# A nanobody interface on a bacterial DNA polymerase beta domain-containing protein

The surface that the nanobody covers on its target, a bacterial DNA polymerase beta domain-containing protein, combines a group of aspartates, a hydrophobic helix face and a patch of aromatic side chains. All structures and effects described here come from computational prediction, and none has been confirmed by experiment.

Target sequence: MATVGIQEQIKEICKKIVNKFHPEKIILFGSYAYGEPNQYSDVDLFVVMPFKGSSLSQVAKIITRTKPDFALDLIVCTPEQLKEKLAIHDRFIQTIVQKGKIAYEAKHD

Starting nanobody: DVQLVESGGGLVQPGGSLRLSCAASESIYFLGRMAWYRQGPGEQRELVAVIRLDGSTNYADSVKGRFTISRDNAKNMVYLLMSNLRPEDTAVYYCNRNPDAPWGQGTQVTVSS

The two are predicted to dock like this:
Amino acid sequence: MATVGIQEQIKEICKKIVNKFHPEKIILFGSYAYGEPNQYSDVDLFVVMPFKGSSLSQVAKIITRTKPDFALDLIVCTPEQLKEKLAIHDRFIQTIVQKGKIAYEAKHD
Amino acid sequence: DVQLVESGGGLVQPGGSLRLSCAASESIYFLGRMAWYRQGPGEQRELVAVIRLDGSTNYADSVKGRFTISRDNAKNMVYLLMSNLRPEDTAVYYCNRNPDAPWGQGTQVTVSS
């Protein structure tokens, strides 16, 4: 039985998130986007989608419903939160947006 | 920007123990995984331990069985319990979620007889 590569696992988890949660955008960041990953590196995904409640609760919902079998680090923001962070020049969020790789982007109407 | 404050370092004898603490000023750095890194004299910063939201952990081989990472999400705290310390564990220890996030000042751990 062949082992699925990490790039295929990233594609697969993104498809699951899109199908179950219909995000506006998913950005791959960190070592798998612009660094040098090793066998201990997490896959880092930034998900932009509307949600109610805390970001912590929303991350937990996504993990529970997609059940990744690899090391995945998720950050989730609403479109409003993203706009606010960019407006105040949050360095971490700016780096994700500027250097990350868009894994999914919804078409706007 | 979120600030990270590491504490709990010090001078300890080989075989000793220390507990490091990391306090974050905002919860955004505790939305996902948190990690401890260390940088020895003349060395690059290296990953030591990772803890994720679901409590799962990973450790560098050099510290497995001796170090334990834990977190308290309600207090925005991450901890590193270090046991059976060795001279090669001497370093400045930092907490962070990713190398891209701003770094704190770190806390010095010195293991010397």
């Amino acid at each position: 039985m062949a082992t699925v590569g990490i790039q295929e696992q990233i594609k697969e988890i993104c498809k699951k998130i899109v199908n179950k949660f219909h995000p506006e955008k998913i950005i791959l960041f960190g070592s798998y986007a612009y660094g040098e990953p090793n066998q201990y590196s997490d896959v880092d995904l930034f998900v932009v989608m509307p949600f109610k409640g805390s970001s912590l609760s929303q991350v937990a919902k996504i993990i529970t419903r997609t059940k990744p079998d690899f090391a995945l680090d998720l950050i989730v923001c609403t479109p409003e939160q993203l706009k606010e962070k960019l407006a105040i020049h949050d360095r971490f969020i700016q780096t994700i947006v500027q250097k990350g790789k868009i894994a999914y982007e919804a078409k706007h109407d | 920007d979120v600030q990270l404050v590491e504490s709990g370092g010090g001078l300890v004898q080989p075989g000793g123990s220390l507990r490091l603490s990391c306090a974050a000023s905002e919860s955004i750095y505790f939305l996902g995984r948190m990690a401890w890194y260390r940088q020895g004299p003349g060395e690059q910063r290296e990953l030591v331990a990772v803890i994720r939201l679901d409590g799962s952990t990973n450790y560098a081989d050099s510290v497995k069985g001796r170090f334990t990472i834990s977190r308290d999400n309600a207090k925005n705290m991450v901890y590193l319990l270090m046991s059976n310390l060795r001279p090669e564990d001497t370093a400045v220890y930092y907490c962070n979620r990713n190398p891209d996030a701003p770094w704190g000042q770190g806390t010095q751990v010195t293991v010397s007889s």

Residues are numbered sequentially along each chain, not by an antibody scheme. Each mutant is made from, and compared with, the working design, meaning the best sequence so far.

## CDR3 and the acidic patch

The first mutation, A101G in CDR3, is predicted to weaken binding. The alanine methyl group rests against target F92, and without it the nanobody cannot be placed with confidence. Glycine may cost both a hydrophobic contact and some loop rigidity.

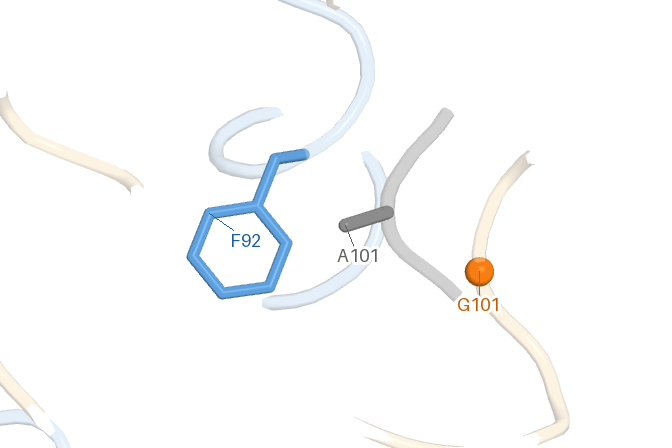
A101G beside target F92, with the old side chain in gray, the new in orange and the target in blue. Throughout, dashed lines are the polar contacts of just the one model drawn; the text goes by what most predictions agree on, which may be fewer bonds.

With D100G, the modelled interface deteriorates sharply. Binder D100 only grazes target G30, Y34 and F92, yet the mutant has no reliable binding mode. Such light contacts do not explain the loss, which may instead reflect a more flexible CDR3.

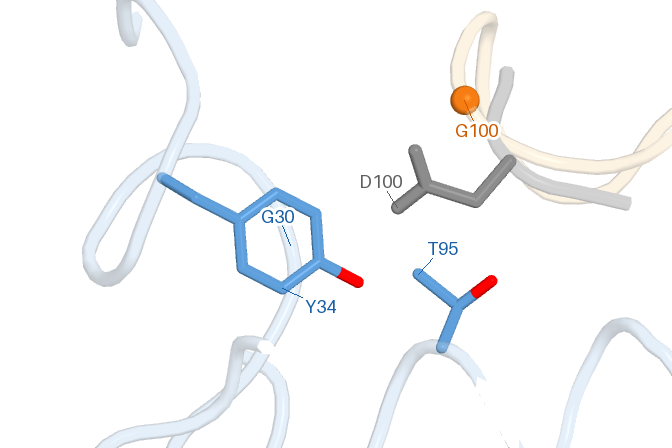
D100G with target G30, Y34 and T95.

The double mutant L53Q/D100N is expected to bind more weakly. It puts a polar amide where L53 of CDR2 meets target L56 and V59, and it removes the charge at binder position 100. Its placement is uncertain, and the two effects cannot be separated.

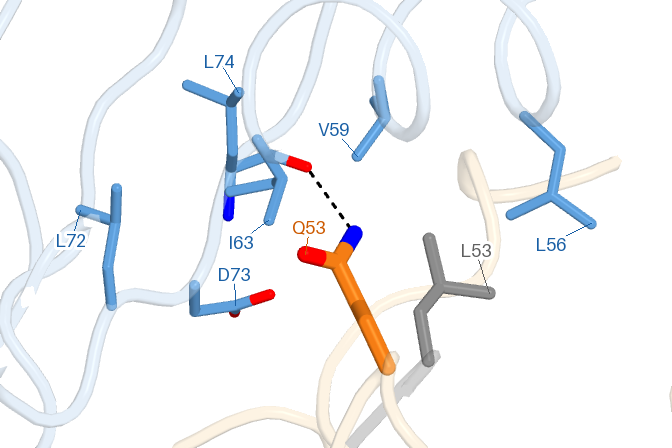
L53Q near target L56, V59 and I63.

R33N, in CDR1, greatly weakens predicted binding. The arginine lies against target D42 and D73, forming a salt bridge with the first and a backbone hydrogen bond with the second. No convincing complex emerges with asparagine, which is probably too short, as well as lacking the charge, to serve this acidic patch.

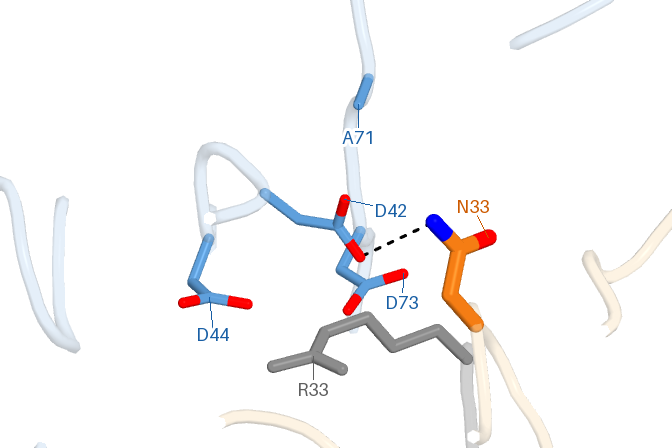
R33N with target D42, D44, A71 and D73.

## CDR1 and CDR2 along the helix and neighbouring loop

G32K also worsens the modelled interface. Binder G32 makes only marginal contact with target D73 and L74, and lysine leaves the docking unresolved. A positive charge might seem suited to the nearby aspartate, but the site may lack room or need a backbone shape that favors glycine.

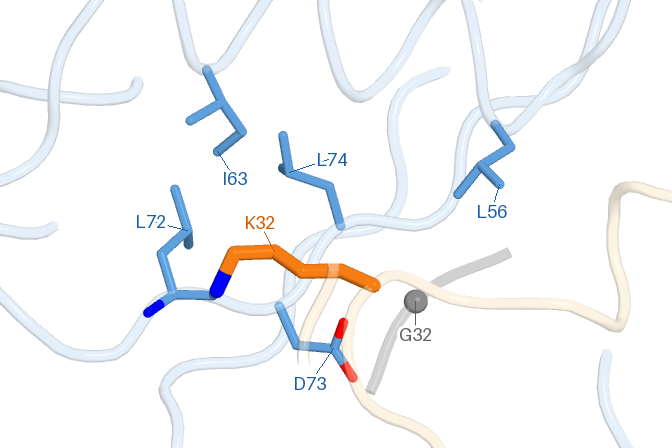
G32K near target L56, D73 and L74.

Predicted binding is essentially unchanged by L53M. Methionine keeps the contact with target L56 and loses that with V59, while binder Q3 and Y29 pick up contacts with target D90. These changes may offset one another, and the starting sequence remains the working design.

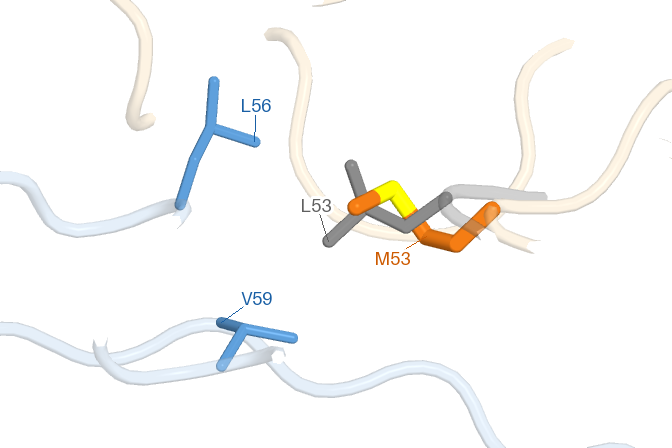
L53M with target L56 and V59.

I28E, in CDR1, is predicted to strengthen binding. Isoleucine scarcely reaches target K85, whereas glutamate forms a hydrogen bond with target S55, and binder D100 now settles against target F92. A polar group seems more useful here than a hydrophobic one with little to cover. I28E is carried forward.

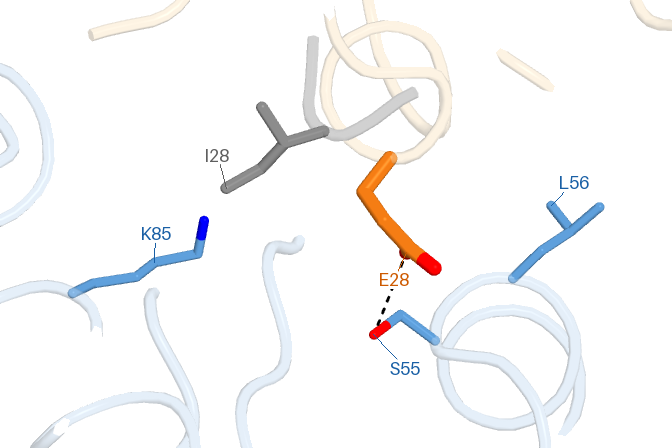
I28E with target S55, L56 and K85.

N58K, in CDR2, causes a large deterioration in the modelled interface. The asparagine merely brushes target Y40, but with lysine the nanobody has no well-defined position. The loss of so slight a contact does not account for the result.

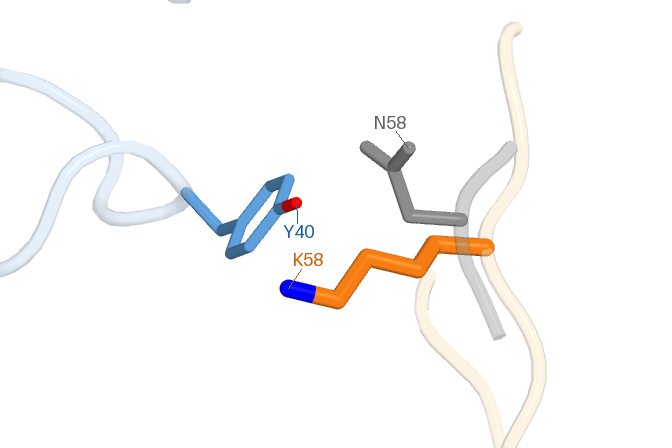
N58K beside target Y40.

L53I makes no appreciable difference to predicted binding. In the current working design, L53 contacts target L56, and isoleucine keeps this contact while adding A60. Elsewhere, binder D1 parts from target R91. The helix face apparently accepts either aliphatic shape, and leucine is retained.

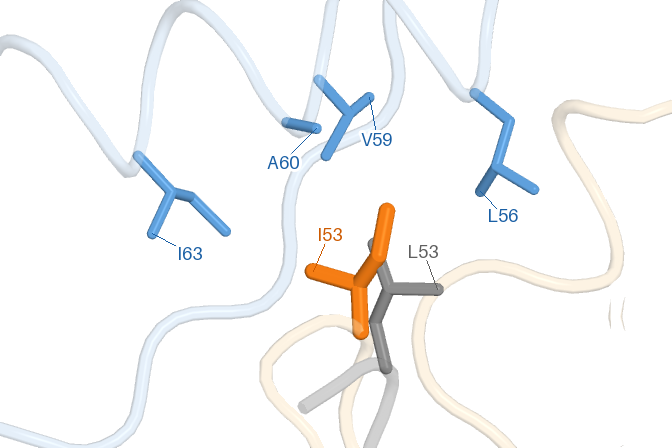
L53I with target L56, V59, A60 and I63.

R52K is predicted to weaken binding severely. Binder R52 forms a salt bridge with target D42, and although lysine preserves the charge, no dependable arrangement is found. The site may need the flat guanidinium group of arginine, which reaches further and offers a carboxylate a different hydrogen-bonding geometry.

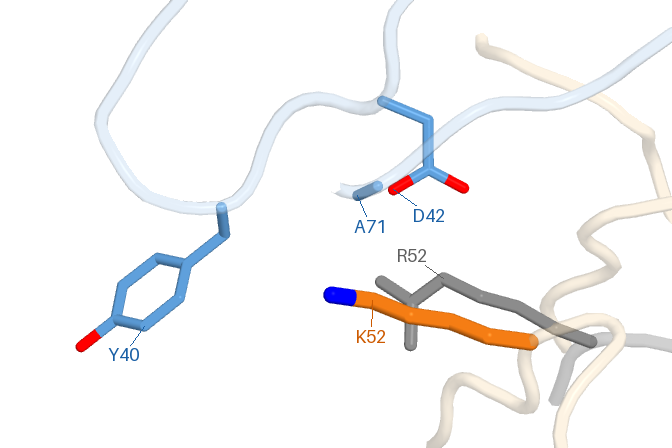
R52K with target Y40, D42 and A71.

The modelled interface deteriorates with E28H. The hydrogen bond to target S55 gives way to a faint contact. In addition, binder N98 loses its hydrogen bond to target D44, and binder D1 and P102 both leave target R91. These scattered losses suggest a shift in how the whole nanobody sits.

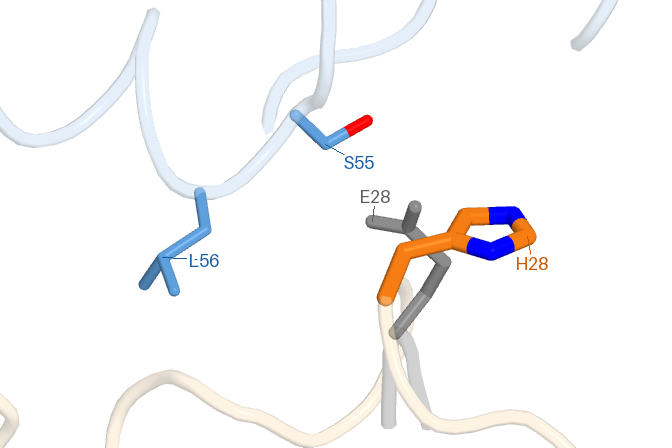
E28H near target S55 and L56.

L53H lowers the expected binding strength. Histidine contacts target I63 in place of L56, and binder D1 loses touch with target R91. Since methionine and isoleucine both stay on target L56 and are tolerated, this position appears to prefer an aliphatic chain to a polar ring.

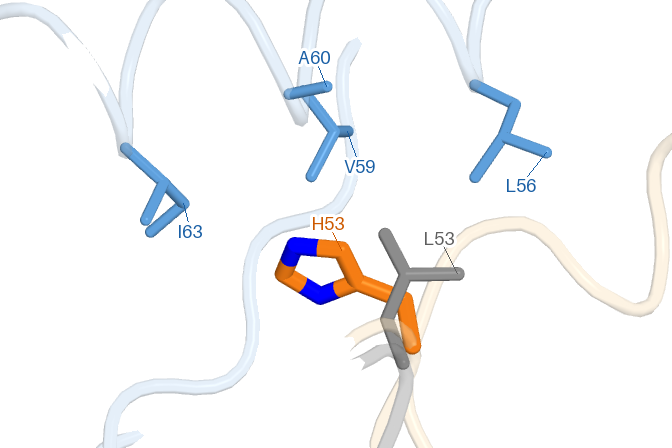
L53H with target L56, V59, A60 and I63.

## The aromatic patch and the rim

With N98H, in CDR3, the modelled interface improves. Like asparagine, histidine hydrogen bonds to target D44 and lies against target F92, but its ring also reaches target F29. It plausibly suits a site where a carboxylate borders aromatic side chains, because imidazole can engage both. Although binder D1 loses its contact with target R91, N98H joins I28E in the working design.

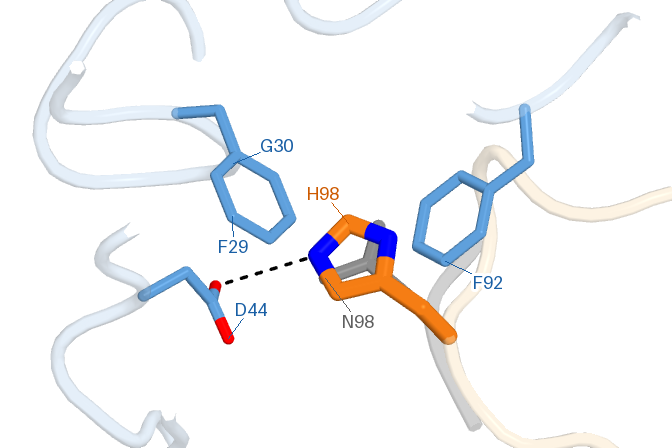
N98H with target F29, G30, D44 and F92.

Predicted binding falls steeply for E28L/H98K. In the working design, E28 now only skims target S54 and L56, while H98 holds its contacts with target F29, D44 and F92. The mutant gives no trustworthy complex. Loss of the histidine ring is a plausible cause, but the leucine may contribute as well.

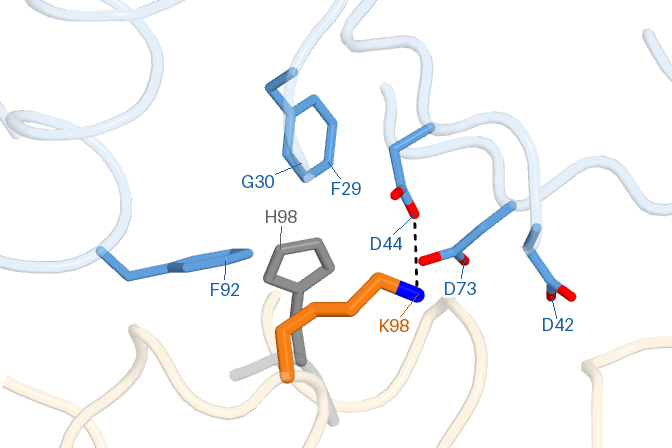
H98K near target F29, D44 and F92.

D100M is predicted to weaken binding. By this stage the aspartate hydrogen bonds to target Y34 and sits against target F92 and T95. Methionine gives up that bond while touching target F29, Y34, F92 and T95, and binder L31 and R97 gain contacts with target S55 and F92, respectively. The broader packing apparently fails to replace what the carboxylate provides.

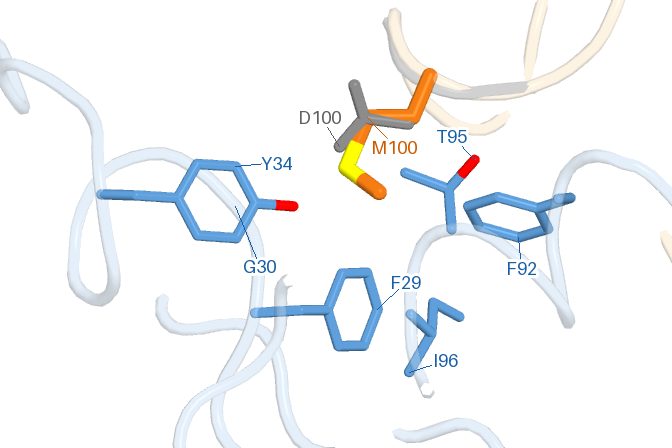
D100M with target F29, Y34, F92 and T95.

Y29F, in the binder's CDR1, leaves predicted binding about where it was. The tyrosine has no persistent partner, whereas phenylalanine leans on target C77 and K85. These new contacts bring no evident benefit, so the working design stays as it is.

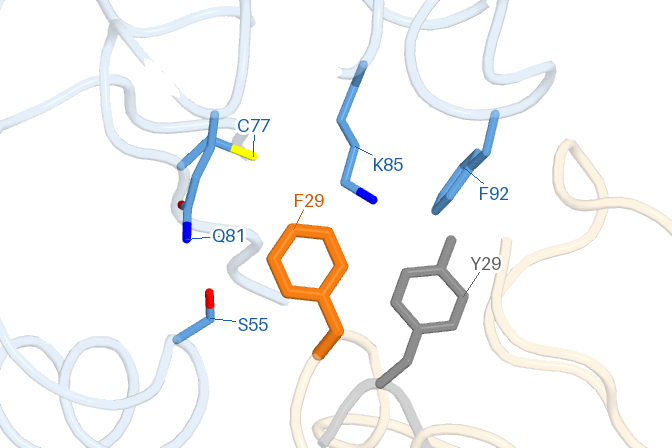
Binder mutation Y29F near target C77, K85 and F92.

The pair Y29F/N58K is predicted to strengthen binding. Binder F29 now rests on target F92, where tyrosine had no lasting contact. K58 maintains the packing that N58 has by now developed with target Y40, and adds a hydrogen bond to the backbone of target Q39. Binder E26 also regains a salt bridge with target K85. Both mutations are kept.

Y29F alone is neutral, and N58K alone is strongly unfavorable in the earlier design that lacks H98. The two may therefore cooperate, or N98H may have changed the setting for lysine, and these mutants cannot distinguish the possibilities.

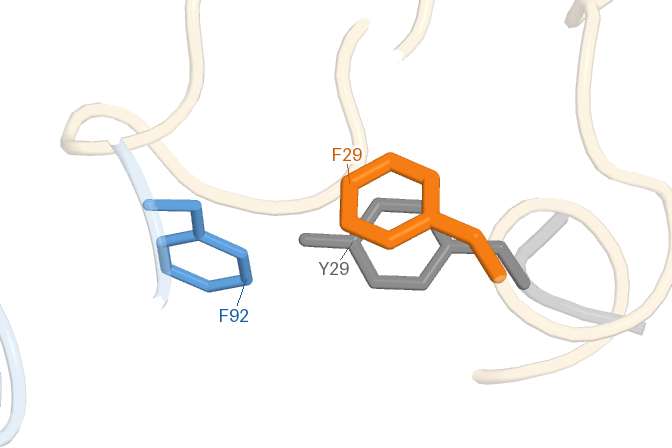
Binder mutation Y29F beside target F92.

## The interface as a whole

The best design overall is I28E/Y29F/N58K/N98H. It is predicted to bind far more strongly than the starting nanobody, although confidence in its modelled interface is only moderate.

Final sequence: DVQLVESGGGLVQPGGSLRLSCAASESEFFLGRMAWYRQGPGEQRELVAVIRLDGSTKYADSVKGRFTISRDNAKNMVYLLMSNLRPEDTAVYYCNRHPDAPWGQGTQVTVSS

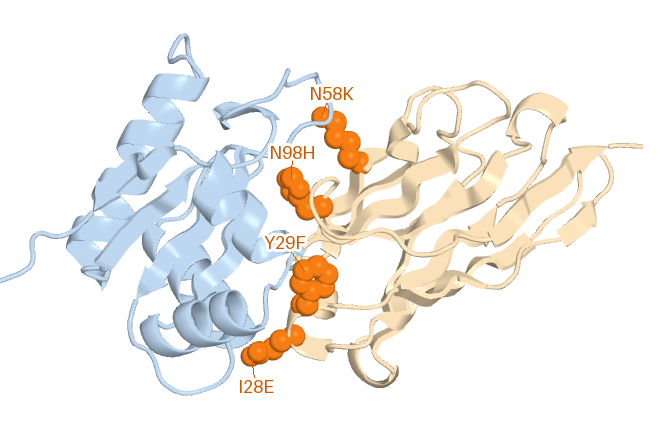
The final complex, with the target in pale blue, the binder in pale orange and the side chains that differ from the start as orange spheres.

At the acidic patch, the predictions favor arginine. Binder R33 and R52 pair with target D42, and binder R97, which is never mutated, pairs with target D73. At the aromatic patch, they favor a CDR3 that combines packing with hydrogen bonds: H98 between target D44, F29 and F92, D100 directed at target Y34, and A101 against target F92.

Along the helix, the preferred binder residues are an aliphatic side chain at position 53, facing target L56, and glutamate at position 28, near target S55. Binder F29 and K58, against target F92 and Y40, are favored as a pair in the presence of H98.

The predictions argue against glycine at binder positions 100 and 101, lysine at 32, histidine at 28 or 53, and methionine at 100. They also weigh heavily against replacing binder R33 with asparagine, or R52 even with the similarly charged lysine.